# Fitting antibody side chains to a charged face of Cas2

How do you grip a surface whose hydrophobic side chains are scattered among charges of both signs? This site on the CRISPR-associated endoribonuclease Cas2 from Thermodesulfobacteriota combines nonpolar strand residues, helical lysines and an acidic, proline-containing loop. A binder has to cover the greasy parts without stranding polar groups away from water.

Target sequence: MFFVVCFDVSDDKKRYRVVKKLKGHCIRVQKSVFECPELTEKQFLKLKAELEKVIDEATDTVRYYRLCKGCISEVEVSGQGEPPDDSNFLAI

Starting antibody Fv: VH: QVQLVQSGAEVKKPGSSVKVSCKASGYTFTLFGINWVRQAPGQGLEYLGIIITRYGNTNYNEKFKGRVTITADKSTSTAYMELSSLRSEDTAVYYCARSYGALGYKVGGLDVWGQGTMVTVSS VL: DVVMTQSPLSLPVTLGQPASISCRSSQSLLDDIDNTMLYWFQQRPGQSPRRLIYQAEYRSSGVPDRFSGSGSGTDFTLKISRVEAEDVGVYYCMQAIQLPFTFGQGTKLEIK

Modelled complex:
């Protein structure tokens, strides 16, 4: 399963813990945005449960967008994530 | 199961070319770049370059500029590395390895490797 | 190119004892969104490299918890808490902050 995971967590210590948990399964592509290209259902449910233990559900949010295979091909990126040519290839 | 399977060993003469294949299975080919790395006998790892399979663009290590060509065929989920003007010092095991990068650049780095292809250059 | 320097290059270890491998980069491996672009690989004799650690500290799937990575900026360490016979091989660090990716020289781990 492919997920995009976005969060809004106000407390710095909780935000650090959310980031640390996400880095165990996903790739950070923006400060509050992770891409999880190859999660099993078991891994996703475990990750979701772990994040729910960390956040303050009254003030914080985490959004999990599952992208279908066809939808992934339609994603557009501007800036450093733009389709590179040979002269514009950035460090990966 | 995610897998990269490479073509078989090759013996080549100096001045010739070699083309090594890397067939991917068990994952979405266009989500990952295919990187090529070589290892001379008893030596360390040396990076050759990458193809971004989604877009077909490449980046080559300048050490090999003009001699290495990396391509991909999305329809067969196969990447290729061609090294031309072979020298005896090009004798090595050539590996392909994937890296996530189709939707973002800063990724996990070389998480799955092929079995390697021995290329021997001798006169 | 980013230069990666490993030490030691040869590491004989007694079974059950800890091992530590150092890796230093010629520039910071921290990107602008706090990714640490440092990776550790294990190559057993006659095998392809296998990723052990990504982003300095995260174990890849299937890697035993006796392996741990640490460090930041330019100075990184791979630790094995208790060396087992199957740990014999060569260990490489790699930077992925910029292309071309570059590797350390390798550290050969042997059981003495």

All structures and binding outcomes here are computational estimates, and none has been measured. Antibody residues carry HC (heavy chain) or LC (light chain), while unprefixed residues belong to Cas2. Numbering is sequential along each chain. Each trial is compared with the parent sequence, meaning the best design so far.

## Trial 1: HC G104P

This CDR-H3 replacement is predicted to be neutral and is not kept. Glycine only grazes E35, whereas proline rests against V77. Meanwhile HC Y55 loses P83 and HC Y105 loses G81, so the gain and losses may cancel.

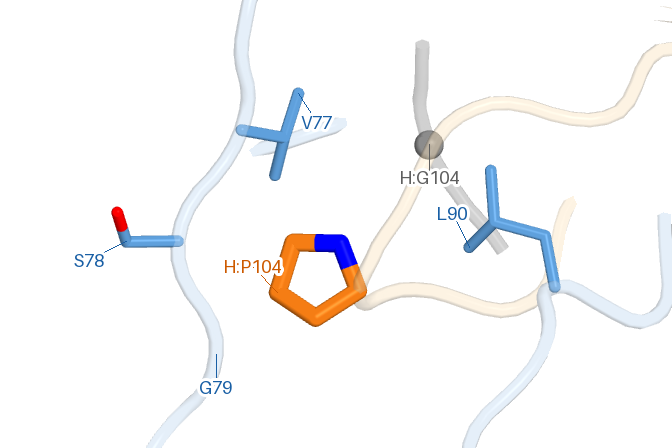
HC G104P near V77, S78, G79 and L90, with the old binder overlaid on the new pose, the old residue gray, the new one orange and the target blue. Only one of the repeated predictions is pictured each time, with dashes for its possible hydrogen bonds; the description keeps to bonds found in a majority of the models.

## Trial 2: HC Y55N

Asparagine at this CDR-H2 position leaves predicted binding about the same, so the parent sequence stands. The tyrosine lies against P83, while asparagine finds no lasting partner. The pose shifts, HC I50 and LC L99 leave F89, and HC R54 loses its hydrogen bond to the V75 backbone.

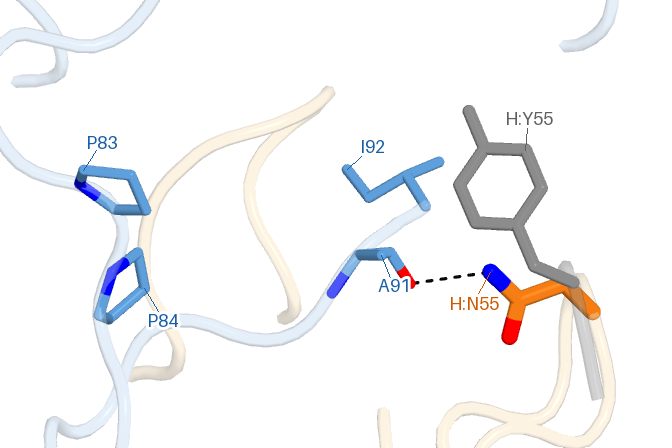
HC Y55N with target residues P83, P84, A91 and I92.

## Trial 3: HC G101V and HC G108F

Replacing both CDR-H3 glycines gives a better predicted binder, which becomes the parent sequence. Neither glycine has a steady target contact, nor does the new valine, but the phenylalanine reaches I27 on a target strand. In the shifted pose, the HC L103 backbone gains a hydrogen bond to E35, while HC R54 loses its bond to V75 and HC Y55 leaves P83.

Covering I27 is a plausible benefit, as is stiffening a glycine-rich loop. The trial does not separate the two replacements.

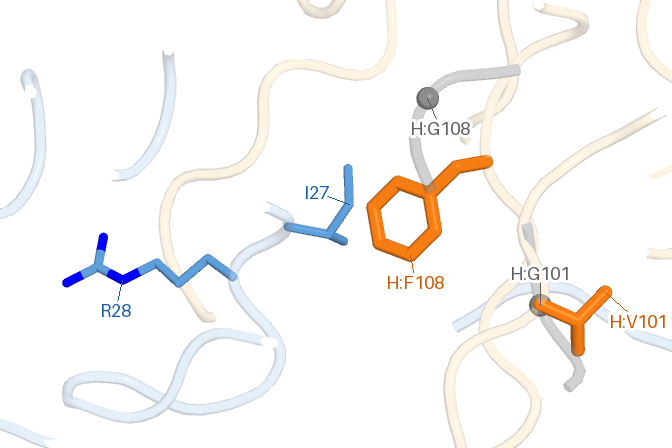
HC G108F and HC G101V with I27 and R28, the old binder overlaid on the new pose.

## Trial 4: HC Y55N

On the new parent sequence, HC Y55N is predicted to be beneficial and is carried forward. Neither side chain holds a steady target contact, so contacts do not explain the gain. One possible difference from trial 2 is that the tyrosine has already lost P83, making it cheaper to remove.

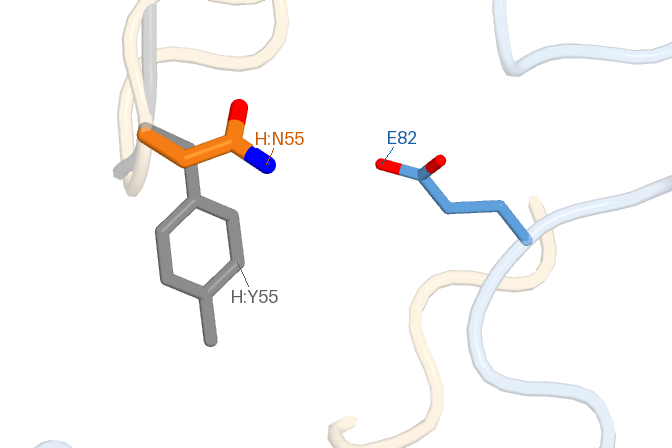
HC Y55N with target residue E82.

## Trial 5: HC Y100H and HC A102K

This CDR-H3 pair is predicted to destabilize the complex severely and is discarded. In the parent sequence, HC Y100 nestles among F2, I27, E35 and P37 and hydrogen-bonds to E35, while HC A102 just brushes V29 and E35.

The variant cannot be placed reliably on the target, so its contacts are unknown. Histidine may fill the tyrosine's space poorly, or lysine may be too long for the alanine's position.

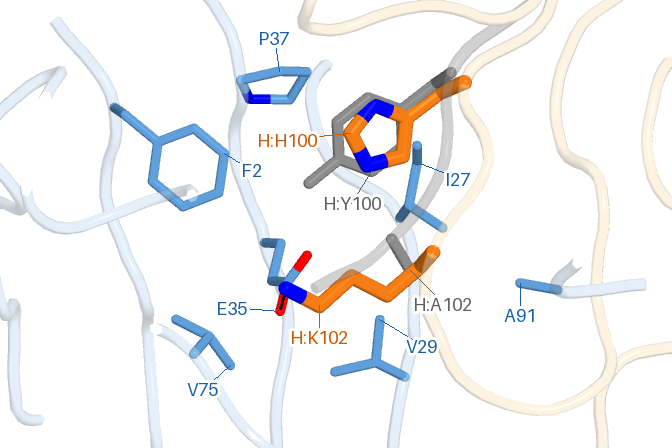
HC Y100H and HC A102K with target residues including F2, I27, V29, E35 and P37.

## Trial 6: HC N55D and HC F108Y

The predicted effect of these replacements is negative, and neither is kept. HC Y108 still covers I27 and adds a hydrogen bond to the R28 backbone, but LC I33 stops leaning on R28. HC D55, like the asparagine, has no steady contact. Burying the hydroxyl may cost more than its bond repays, or the added negative charge may be unwelcome near E82.

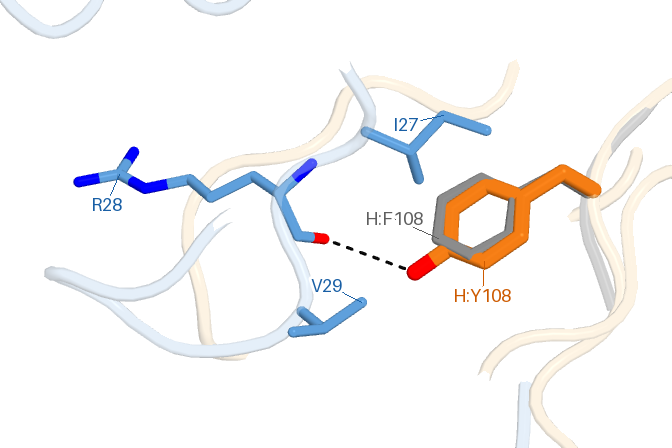
HC F108Y beside I27, R28 and V29.

## Trial 7: HC F108V

The valine variant is a poorer predicted binder, so phenylalanine stays. Both side chains touch I27, although the pose shifts with valine. Because this replacement comes alone, it suggests that hydrophobic character is not enough here: the reach and broad face of the phenyl ring probably matter.

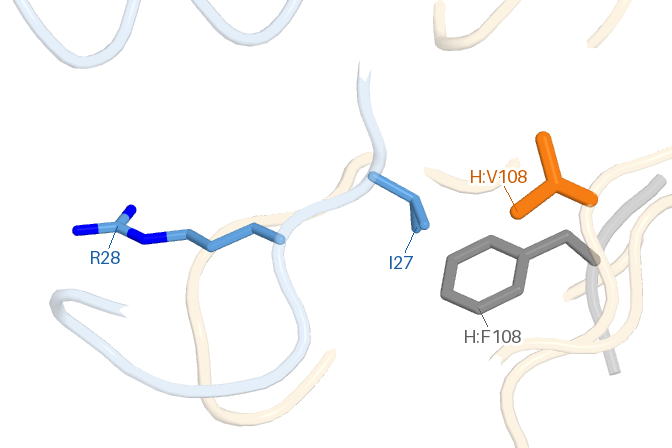
HC F108V beside I27 and R28.

## Trial 8: HC N57L and LC Y58W

Together these replacements are predicted to be deleterious, and both are dropped. In CDR-H2, leucine retains the asparagine's contact with F89 and adds P83. In CDR-L2, tryptophan extends the tyrosine's contact with K23 to K20 and G24. The wider contacts do not account for the decline, though extra nonpolar bulk may suit these charged surroundings poorly.

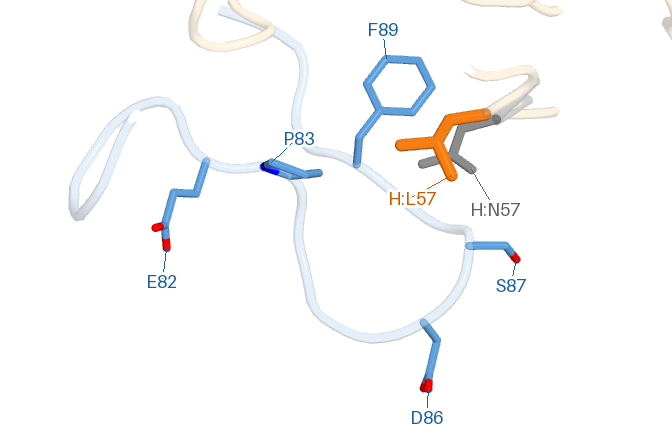
HC N57L with E82, P83, D86, S87 and F89.

## Trial 9: HC N55T, LC I33R and LC Y54W

This combination is a far poorer predicted binder and is set aside. HC T55 picks up I92, where asparagine has no steady partner. In CDR-L1, LC R33 still lies along R28, V29 and Q30 but lacks the isoleucine's backbone hydrogen bond to R28. In the framework, LC W54 trades the tyrosine's hydrogen bonds to the K23 and G24 backbone for contact with H25 and I27. The pose moves, and HC L31 loses I72.

The lost hydrogen bonds and a positive charge next to R28 are both reasonable suspects.

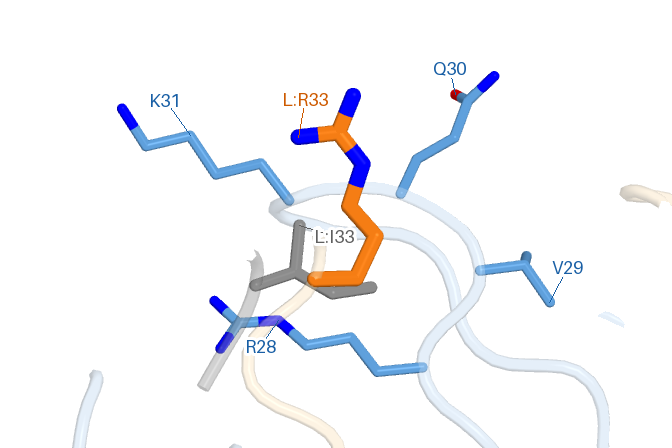
LC I33R against R28, V29, Q30 and K31.

## Trial 10: HC I52W

Tryptophan at this CDR-H2 position is predicted to destabilize the complex, so isoleucine remains. The isoleucine has no steady contact in the parent sequence, while the indole reaches P84. However, the pose shifts and HC L31 again leaves I72, suggesting that making room for the ring disturbs the fit elsewhere.

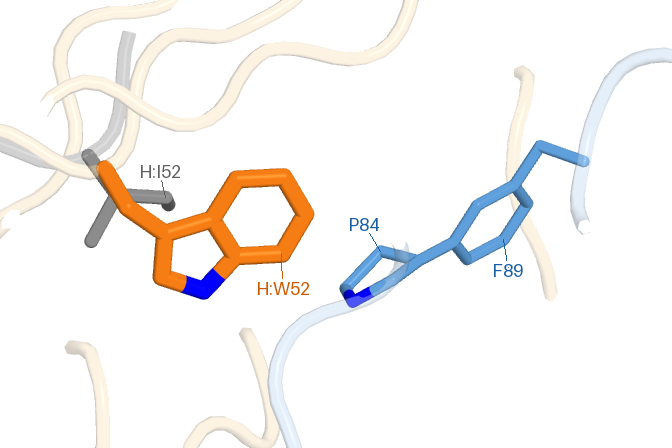
HC I52W with P84 and F89.

## Trial 11: HC T58R, HC Y105W and HC L110I

These replacements are predicted to stabilize the complex, and all three enter the parent sequence. In CDR-H2, HC T58 only skims S87 and F89, whereas HC R58 uses its backbone to hydrogen-bond to D85 and the D86 backbone. In CDR-H3, tryptophan settles against E82 and P83, where tyrosine merely grazes G81. HC position 110 has no steady contact before or after.

A closer fit to the acidic stretch probably helps, but no single replacement can take the credit. Since the arginine's bonds come from its main chain, they do not show that its charge is needed.

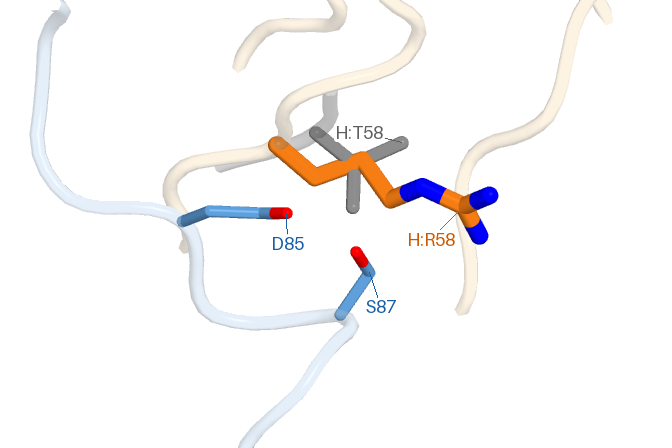
HC T58R with D85 and S87.

## Trial 12: HC Y100W

Enlarging this CDR-H3 aromatic has a negative predicted effect, and tyrosine is retained. Tryptophan touches the same F2, I27, E35 and P37 and also hydrogen-bonds to E35, so the contacts leave the difference unexplained. The phenol may simply offer a better shape or bonding angle.

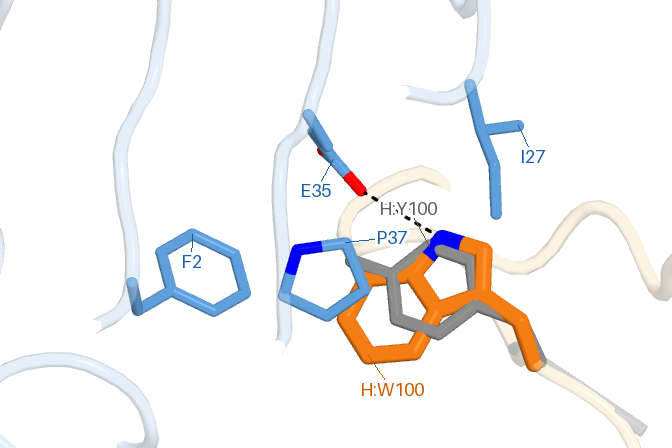
HC Y100W among F2, I27, E35 and P37.

## Trial 13: LC I33F and LC Y54N

This pair is predicted to be deleterious and is not adopted. LC F33 keeps the backbone hydrogen bond to R28 and the contacts with V29 and Q30, but no longer rests against R28. The short LC N54 hardly reaches K23 and loses the tyrosine's bonds to the K23 and G24 backbone. New hydrogen bonds from LC N35 and LC Q55 to K23 apparently do not compensate.

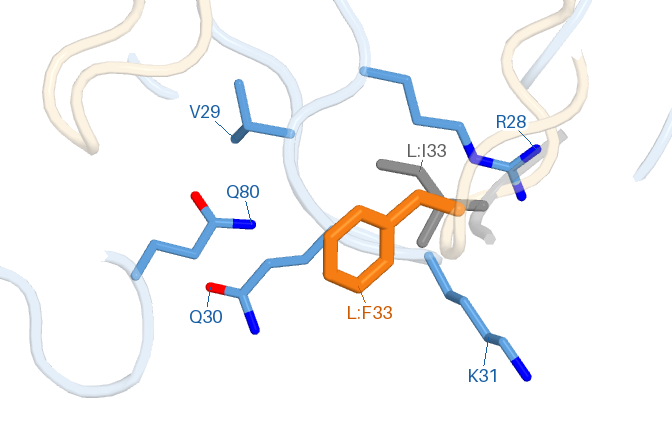
LC I33F with R28, V29, Q30, K31 and Q80.

## Trial 14: HC R58T, HC Y100T and LC Y54H

The triple variant is a poorer predicted binder, leaving the parent sequence unchanged. HC T58 gives up the bonds to D85 and D86, and HC N57 also leaves D85. HC T100 retains only I27 from the tyrosine's partners. LC H54 bonds to the backbone of K23 but no longer to that of G24.

Contacts appear elsewhere (HC F32 with P37, LC I33 with K31, LC Y58 with K20), yet each replaced position loses something, and any could contribute to the decline.

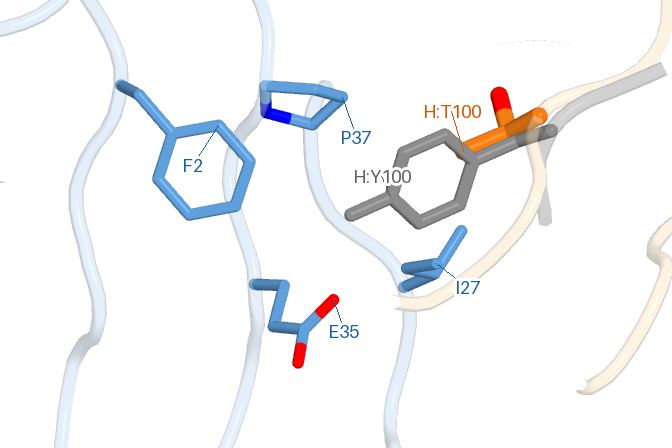
HC Y100T with F2, I27, E35 and P37.

## Trial 15: HC G56A

Adding a methyl group in CDR-H2 is predicted to be neutral, and glycine stays. Both residues only brush D85, and LC I33 gains contact with K31 in the variant. There seems to be room for alanine but little for it to do.

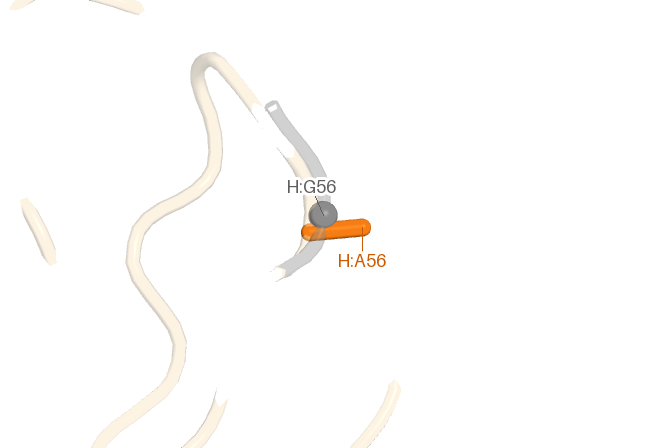
HC G56A, with no target residue close enough to be drawn.

## Trial 16: LC D32E

Lengthening this CDR-L1 side chain makes little predicted difference, so it is not carried forward. Aspartate lightly touches K31, while glutamate hydrogen-bonds to Q80. Such a bond may do little more than replace bonds to water.

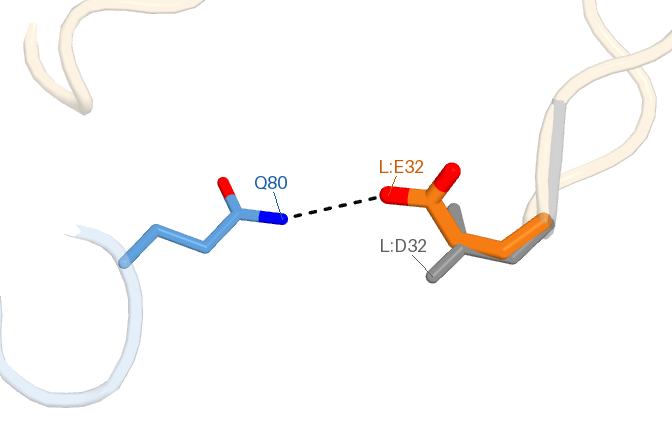
LC D32E with target residue Q80.

## The resulting design and what this target wants

The best design is the variant from trial 11, a far better predicted binder than the start. It carries HC Y55N, HC T58R, HC G101V, HC Y105W, HC G108F and HC L110I, with the light chain unchanged.

Final sequence: VH: QVQLVQSGAEVKKPGSSVKVSCKASGYTFTLFGINWVRQAPGQGLEYLGIIITRNGNRNYNEKFKGRVTITADKSTSTAYMELSSLRSEDTAVYYCARSYVALGWKVFGIDVWGQGTMVTVSS VL: DVVMTQSPLSLPVTLGQPASISCRSSQSLLDDIDNTMLYWFQQRPGQSPRRLIYQAEYRSSGVPDRFSGSGSGTDFTLKISRVEAEDVGVYYCMQAIQLPFTFGQGTKLEIK

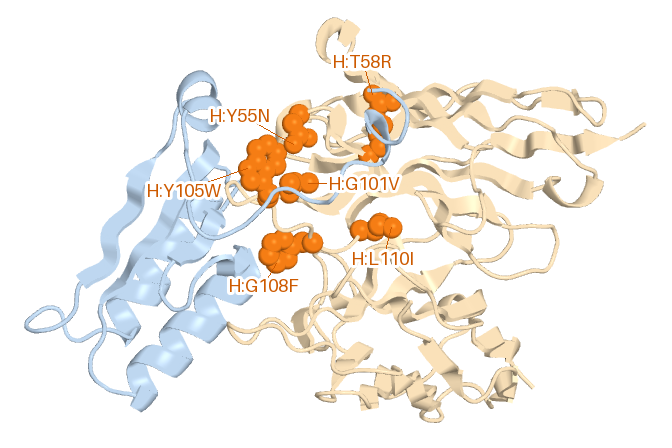
The whole final complex, with Cas2 pale blue, the antibody pale orange and side chains that differ from the start as orange spheres.

The predictions favor a CDR-H3 that covers the target's strands with well-matched rings. Tyrosine is preferred to tryptophan at HC 100, where it spans F2, I27 and P37 and bonds to E35. Phenylalanine is preferred to valine at HC 108, over I27. HC L103 adds coverage of F2 and V75.

Along the acidic stretch, the favored design has HC W105 against E82 and P83, and backbone hydrogen bonds from HC R58 to D85 and D86 and from HC Y60 to D86. The tryptophan and arginine are supported only as part of a group. HC 55 suits a small, neutral asparagine, which bonds to E82 in the final model.

On the light chain, the predictions favor keeping nonpolar LC I33 along R28 to Q30 and the hydroxyl of LC Y54 at the K23 and G24 backbone, although neither is varied alone. Salt bridges from HC R98 to E38 and LC E57 to K20 appear in both the starting and final models.

By these predictions, the things to avoid are resizing the rings at HC 100 and HC 108, adding tryptophan's bulk at HC 52, and giving up hydrogen bonds to the target backbone. An added contact alone is no assurance of better predicted binding.